# A nanobody against the helix and strand face of a RelE/ParE family toxin

The surface this nanobody covers is a helix and a neighbouring N-terminal strand, with hydrophobic side chains between them and charged ones near the helix's end. It belongs to a type II toxin-antitoxin system RelE/ParE family toxin from Hyphomicrobiales.

Target sequence: MNIRFSNAARRGLKAMPAKDQAAMVAKLIRYTDNGEGDVVKLTDQPGYRLRHGNSRAVFELIDGIYVIKVAHRREVYR

Starting nanobody: QVQLQESGGGLVQSGGSLRLSCAASRNILSILTVGWYRQAPGNQRELVASIFSSGDADYVDSVKGRFTISRDIAENTVYLQMNSLNPEDTAVYYCKGAIFSGGVIDNYWGKGTQVTVSS

Backbone model:
Amino acid sequence: MNIRFSNAARRGLKAMPAKDQAAMVAKLIRYTDNGEGDVVKLTDQPGYRLRHGNSRAVFELIDGIYVIKVAHRREVYR
Amino acid sequence: QVQLQESGGGLVQSGGSLRLSCAASRNILSILTVGWYRQAPGNQRELVASIFSSGDADYVDSVKGRFTISRDIAENTVYLQMNSLNPEDTAVYYCKGAIFSGGVIDNYWGKGTQVTVSS
């Protein structure tokens, strides 16, 4: 199953410390491999959210996983 | 780019053991995850076990307690120790490495090694 990143998601990942960036990507891979992870379905918009610490990845299941956004929890209120 | 070479496959009787090796052409700490996958005839390729650059390991339920994934960083090699093998473990076993660079995940596959478990 493929994982693709939007430009916004790539910018969000780059803004994270390198260890957190690697951990987030690893959790996305783990989810695609076996369905495990802190993942919830969003109620007010299409897609899903995966948590890693204070960071969130928002994604859709479109031909694999398409990651729309990676942001700190504070940016969720924007 | 990374090249992955599996070895250690073969024929073994039920209840037996095999140790698979996946040798990488680069430092395995630079590979975000290395996983073992298997494909039996007529089935899709499925995850067996994975080890992350952090050292954390994951297993699917069907192999927990029987298989152990490990690594030797100095030899750039990932191992899969397979104990208590049964005929349902018969498959081609593949090593996959995932590298995240420049906002892209690139997957690299070995050519596979056959494991056959006779009853």
């Amino acid at each position: 199953m493929n994982i693709r990143f939007s430009n916004a998601a790539r910018r969000g990942l780059k803004a994270m410390p390198a260890k957190d960036q690697a951990a987030m990507v690893a959790k996305l891979i783990r989810y695609t491999d076996n369905g495990e992870g802190d993942v919830v379905k969003l109620t007010d918009q299409p897609g899903y959210r995966l948590r890693h610490g204070n960071s969130r990845a928002v994604f859709e299941l479109i031909d694999g996983i398409y990651v729309i956004k990676v942001a700190h929890r504070r940016e969720v209120y924007r | 780019q990374v090249q992955l070479q599996e070895s250690g496959g073969g024929l073994v009787q039920s209840g037996g053991s095999l140790r698979l090796s996946c040798a990488a052409s680069r430092n395995i700490l630079s590979i975000l995850t290395v996983g073992w996958y298997r494909q039996a005839p007529g089935n899709q390729r499925e995850l067996v076990a994975s080890i992350f650059s952090s050292g954390d390991a994951d297993y699917v339920d069907s192999v927990k307690g029987r298989f152990t994934i490990s690594r030797d960083i100095a030899e750039n090699t990932v191992y899969l120790q397979m104990n208590s093998l049964n005929p349902e473990d018969t498959a081609v076993y593949y090593c996959k490495g995932a590298i995240f660079s420049g906002g892209v995940i690139d997957n690299y596959w070995g050519k596979g090694t056959q494991v056959t478990v006779s009853s």

All structures and binding effects here are computed predictions, not experimental findings. Numbering is sequential along each chain rather than by an antibody scheme. Each variant swaps binder residues in the best design so far, the reference, and is compared with it.

## CDR1 and CDR2 along the helix

Introduced into the binder, Leu32Met + Phe52Tyr gives a predicted affinity that is badly compromised. In the reference, Leu32 rests on target Ala22, Val25 and Ala26, and Phe52 on target Ala26 and Arg30. The variant cannot be placed reliably, so there are no new contacts to show which swap does the damage.

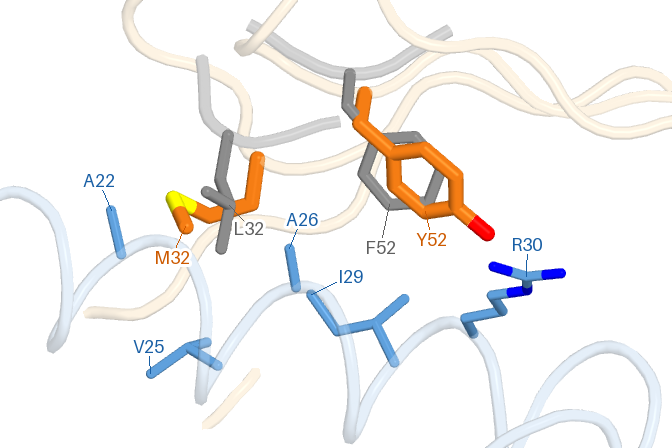
Leu32Met + Phe52Tyr near target Ala22, Val25, Ala26 and Arg30, with old side chains gray, new ones orange and target residues blue. In every panel, a dashed line is a polar contact in that particular model; only those that persist from model to model count as bonds in the text.

Under Leu29Ser + Leu32Pro + Val104Ile, the interface is expected to become much weaker. Of the replaced residues, only Leu32 touches the target steadily, and no dependable binding geometry emerges afterwards. Proline may distort CDR1, though its effect is not isolated.

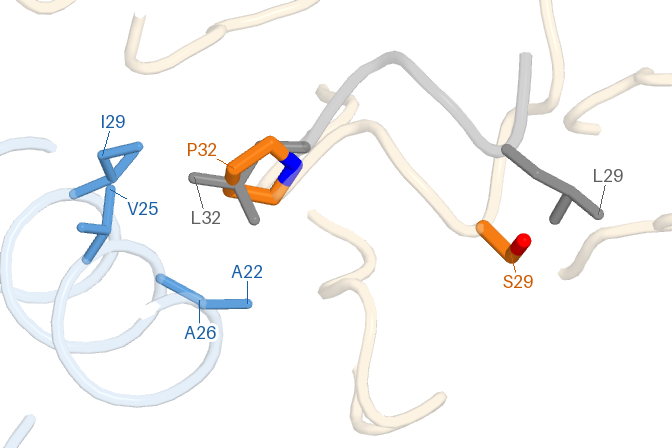
Leu32Pro and Leu29Ser, with target Ala22, Val25, Ala26 and Ile29.

What Phe52Trp + Asp58Ser does, basically, is sharply reduce predicted binding. Both original residues lie against target Arg30, and Asp58 forms a salt bridge with it. Serine lacks that charge and tryptophan may crowd the helix, but the variant's placement is too uncertain to check.

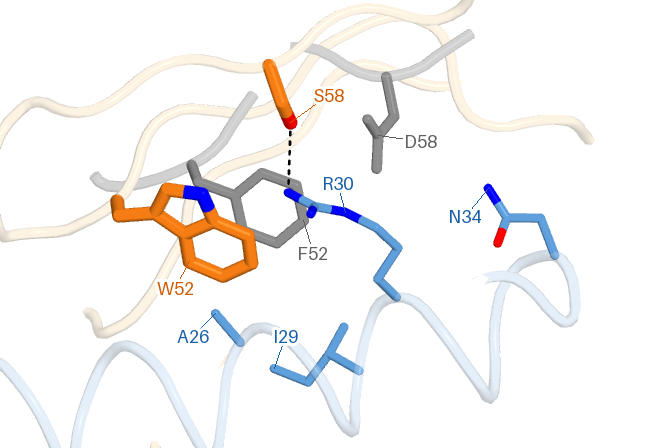
Phe52Trp + Asp58Ser, with target Ala26, Ile29, Arg30 and Asn34.

The Leu32Ile + Asp106Tyr variant, modelled with the target, is seemingly a stronger binder and becomes the reference. Ile32 covers target Ala22, Val25 and Ala26 just as leucine does, and position 106 has no lasting contact either way. The contacts do not explain the gain.

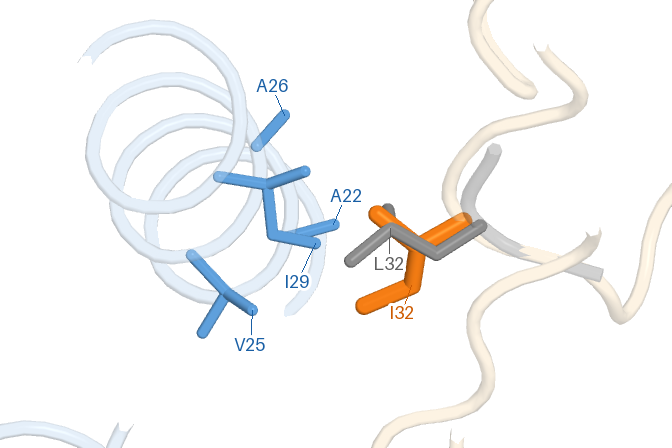
Leu32Ile, with target Ala22, Val25, Ala26 and Ile29.

## The hydrophobic patch and its rim

The interaction made by Ile32Pro + Phe100Met is predicted to lose strength against the reference. Pro32 retains only target Val25. Phe100 spans target Phe5, Leu13, Gln21 and Val25, whereas methionine reaches only Phe5. CDR3 gains backbone hydrogen bonds to target Ile3 and Phe5, apparently too little to repay the lost packing.

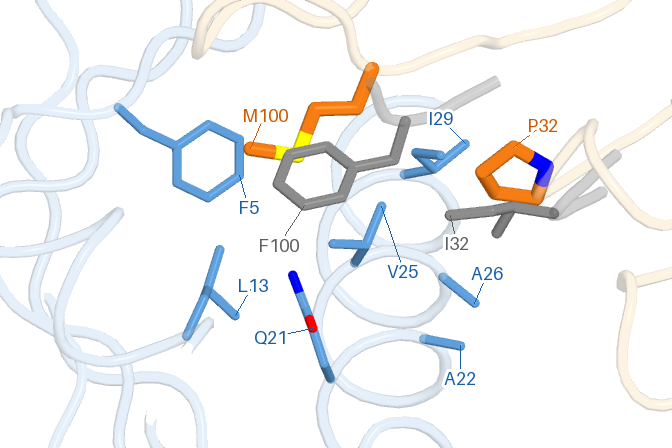
Phe100Met and Ile32Pro, with target Phe5, Leu13, Gln21 and Val25.

With Asp58Phe + Ile105Ser in the binder, computed affinity falls steeply, and no trustworthy complex results. Asp58 pairs with target Arg30, while Ile105 nestles among target Ile3, Phe5, Val25 and Ile29. A small polar serine probably suits that greasy site poorly, although the lost charge could matter too.

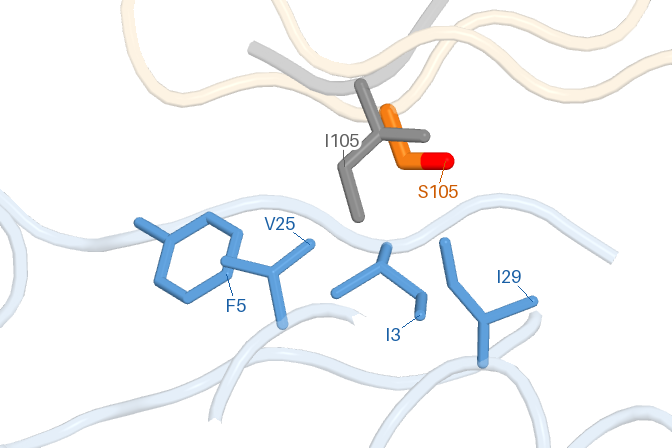
Ile105Ser, with target Ile3, Phe5, Val25 and Ile29.

Under Ile32Phe + Asp58Glu + Phe100Ile, the modelled interface becomes far weaker. Glutamate preserves the charge that pairs with target Arg30, but the other swaps reshape the side chains meeting target Val25. Poor fit is plausible, though without a reliable placement it remains a guess.

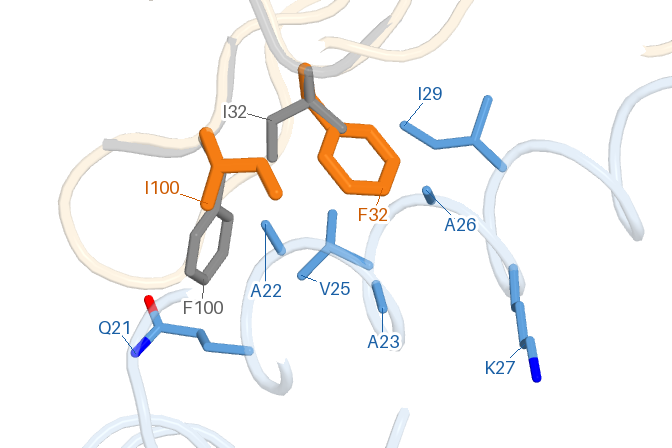
Ile32Phe and Phe100Ile laid onto the earlier design's pose, with target Gln21, Ala22, Val25 and Ala26.

What Asp58Phe + Gly102Ser + Val104Thr does is reduce predicted binding. Phe58 lies against target Asn34 and Glu36, ending a close approach of like charges at Glu36 but giving up the Arg30 salt bridge. Binder positions 102 and 104 at most graze target Arg10, so the missing bridge is the likeliest cause.

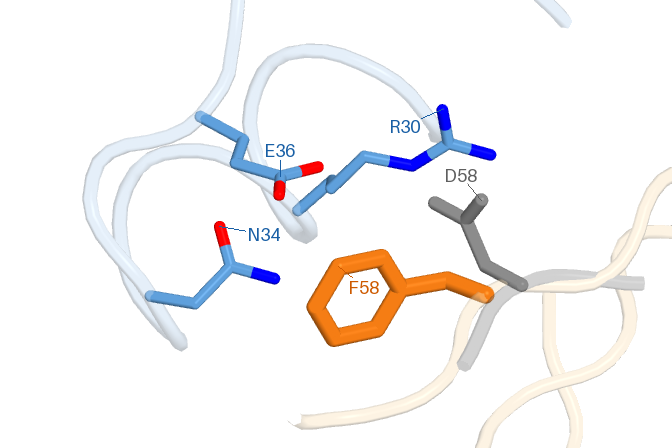
Asp58Phe, with target Arg30, Asn34 and Glu36.

The Thr33Val + Phe52Tyr variant, as modelled, seems to bind about as well as the reference and is not kept. Val33 keeps threonine's contact with target Ile29. Tyr52 stays on target Ala26 and adds packing and a hydrogen bond to Arg30. That gain may be offset at target Asp33, which loses packing from binder Tyr37 and a salt bridge from binder Lys96.

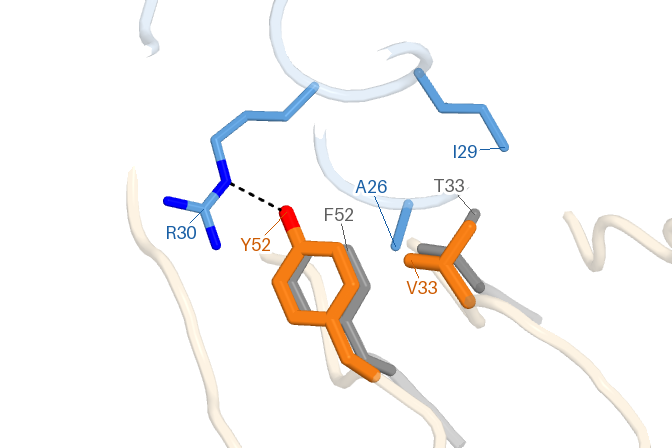
Phe52Tyr and Thr33Val, with target Ala26, Ile29 and Arg30.

## CDR3 between helix and strand

The interaction made by Ala98Arg loses predicted strength against the reference. Alanine only brushes target Ile29, while arginine lies along it and forms a salt bridge with target Asp33. However, binder Tyr37 and Lys96 lose their hold on that aspartate, so the new bridge may displace more than it adds.

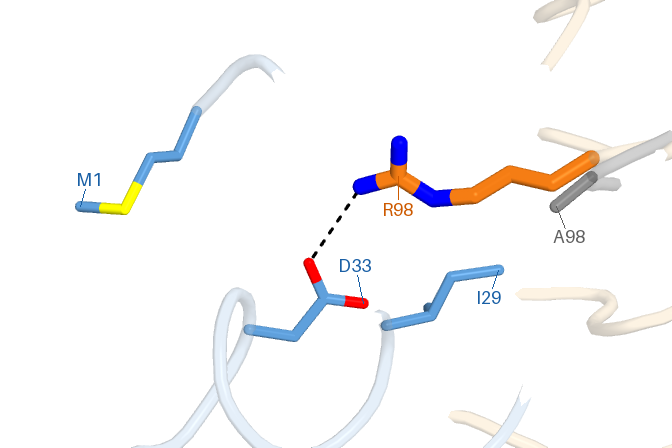
Ala98Arg, with target Met1, Ile29 and Asp33.

Introduced together, Ala98Arg + Phe100Leu + Gly103Leu gives a greatly improved predicted affinity, and all three swaps carry forward. Arg98 makes the same trade at target Asp33, but now the binder shifts. Leu100 gives up target Leu13, Gln21 and Val25 to sit on Phe5 and Arg10. Where glycine hardly makes contact, Leu103 packs against target Phe5, Asn7 and Arg10 and pairs backbone to backbone with Phe5. Binder Ile32 and Phe52 also reach target Ile29.

Since Arg98 alone is unfavourable, one or both leucines probably enable this seating against the strand.

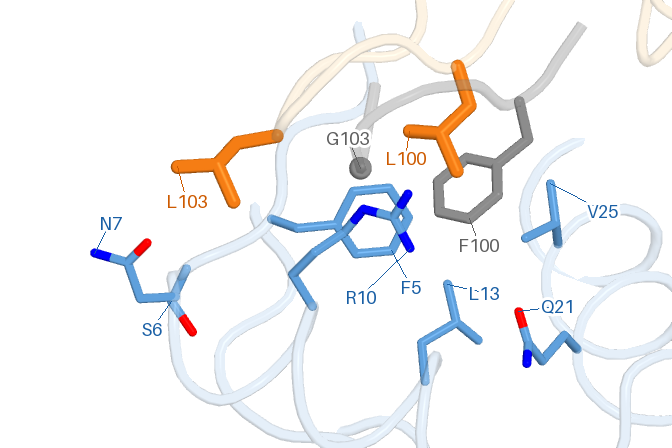
Phe100Leu and Gly103Leu, with target Phe5, Asn7, Arg10 and Leu13.

Under Phe52Leu + Asp56Glu + Leu100Phe, the interface is predicted to weaken. Phe100 regains target Leu13 and Val25, but Leu52 lets go of target Ile29 and Arg30, and Glu56 loses aspartate's faint contact with that arginine. Losing the ring at position 52 may outweigh the extra packing at 100.

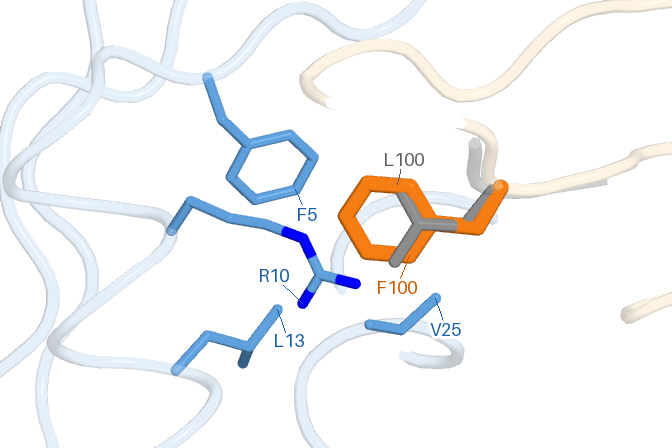
Leu100Phe, with target Phe5, Arg10, Leu13 and Val25.

What Asn107Ser does, basically, is boost computed binding, making this the new reference. Asparagine skims target Met1 and Asn2, whereas Ser107 hydrogen bonds through its backbone to Asn2. Binder Arg98 gains a hydrogen bond to the target's Met1 backbone, and Lys96 recovers its bridge to target Asp33. Some packing is lost elsewhere, but the smaller side chain may let CDR3 settle against the target's N-terminus.

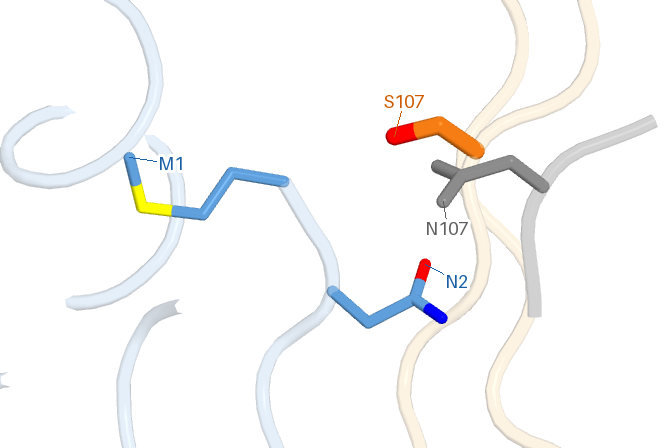
Asn107Ser, with target Met1 and Asn2.

## Around target Ile29, Asp33 and the strand edge

The Ile32Leu variant, modelled in the complex, is seemingly no different as a binder, so isoleucine stays. Leucine keeps target Ile29 but drops Val25, while binder Phe52 regains that same Ile29. Either isomer appears adequate in this setting.

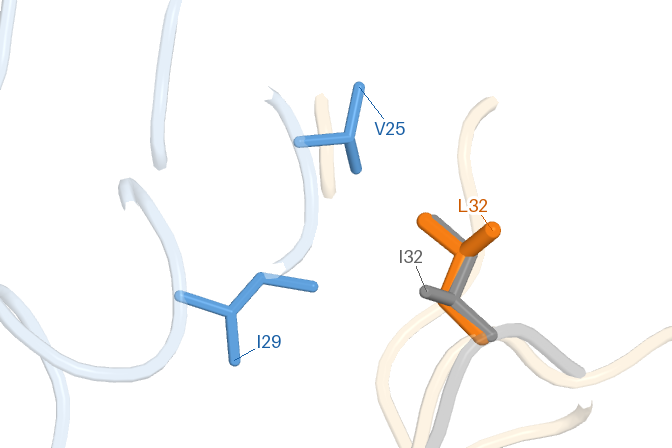
Ile32Leu, with target Val25 and Ile29.

The interaction made by Thr33Arg + Ala57Ile is expected to gain strength over the reference, and both swaps are kept. Binder Arg33 preserves threonine's packing on target Ile29 and adds a salt bridge to target Asp33 and a hydrogen bond to Asn34. Position 57 has no steady contact before or after, so arginine is the likelier contributor, though it is not tested alone.

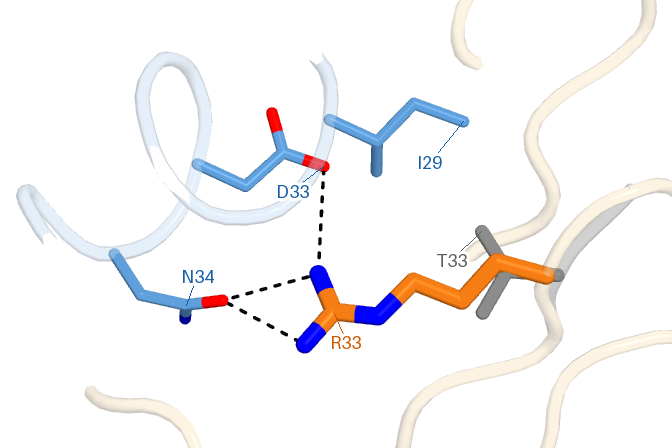
Thr33Arg, with target Ile29, Asp33 and Asn34.

Introduced into the binder, Phe52Asp + Leu103Gln leaves predicted affinity severely compromised. Phe52 covers target Ala26, Ile29 and Arg30, but aspartate holds none of them, and binder Ile32 and Arg33 lose their helix packing as well. Gln103 keeps leucine's contacts and adds hydrogen bonds to target Phe5 and Asn7, which points to position 52 as the probable trouble.

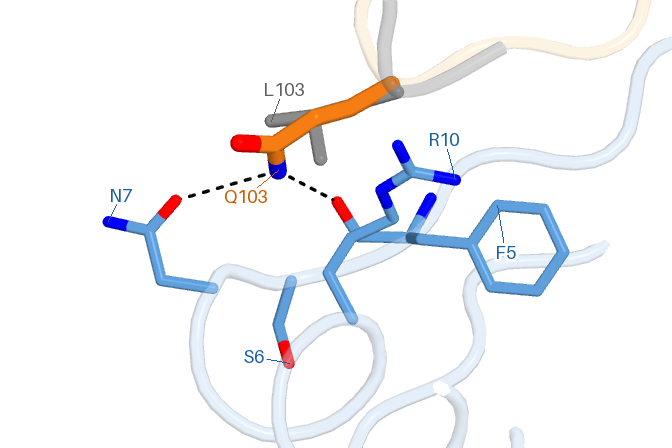
Leu103Gln, with target Phe5, Ser6, Asn7 and Arg10.

Under Arg98Tyr + Ser107Pro, the computed interface becomes much weaker. Tyr98 still touches target Ile29, but trades the salt bridge with target Asp33 for a hydrogen bond and loses the bond to Met1. Binder Lys96 also loses its bridge, and Arg33 its bond to target Asn34. Position 107 makes only glancing contact in both this reference and the variant, so disrupted charge pairing seems the better explanation.

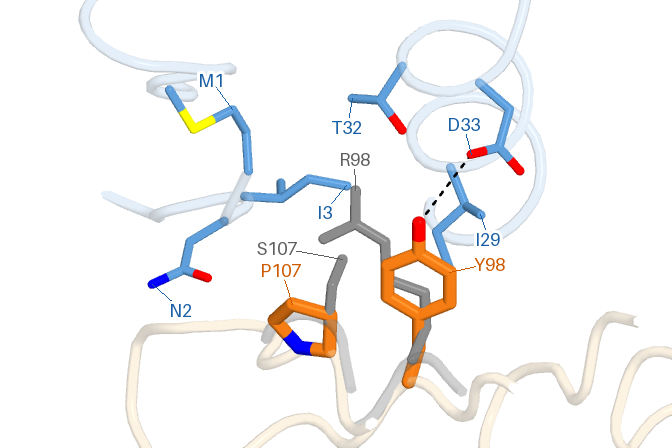
Arg98Tyr + Ser107Pro, with target Met1, Asn2, Ile29 and Asp33.

## The whole interface

The best design overall carries Leu32Ile + Thr33Arg + Ala57Ile + Ala98Arg + Phe100Leu + Gly103Leu + Asp106Tyr + Asn107Ser. It is predicted to bind far better than the start, with a confidently modelled interface.

Final nanobody: QVQLQESGGGLVQSGGSLRLSCAASRNILSIIRVGWYRQAPGNQRELVASIFSSGDIDYVDSVKGRFTISRDIAENTVYLQMNSLNPEDTAVYYCKGRILSGLVIYSYWGKGTQVTVSS

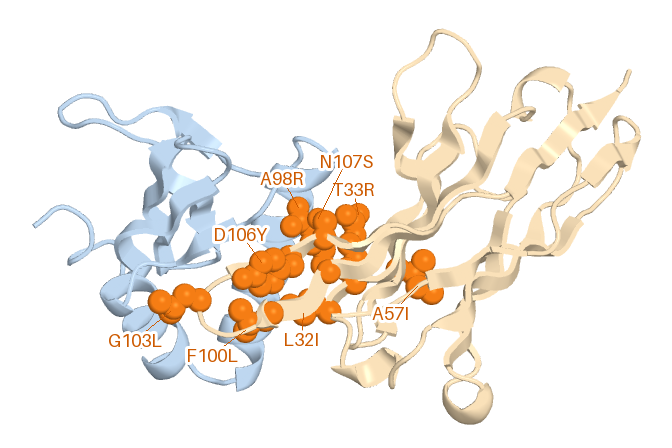
The final complex, with the target pale blue, the binder pale orange and side chains that differ from the start as orange spheres.

Along the helix, the predictions favor hydrophobic cover for target Val25, Ala26 and Ile29: isoleucine or leucine at binder position 32 and phenylalanine at 52, where tyrosine is tolerated in one pairing. Around that patch they favor complementary charges, with binder Asp58 facing target Arg30, and binder Arg33, Lys96 and Arg98 surrounding target Asp33. Arg98 pays off only alongside the other CDR3 swaps.

Along the strand, they favor backbone pairing from binder Leu103 and Ile105 to target Phe5 and Ile3, supported by hydrophobic side chains, with leucine at 100 and serine at 107 nearby. The choices to avoid, judging from combined swaps, are proline at 32, a non-aromatic residue at 52, loss of charge at 58 or at an established Arg98, and a small polar residue at 105. In these models, extra hydrogen bonds do not rescue a variant that gives up much of its hydrophobic hold on the helix.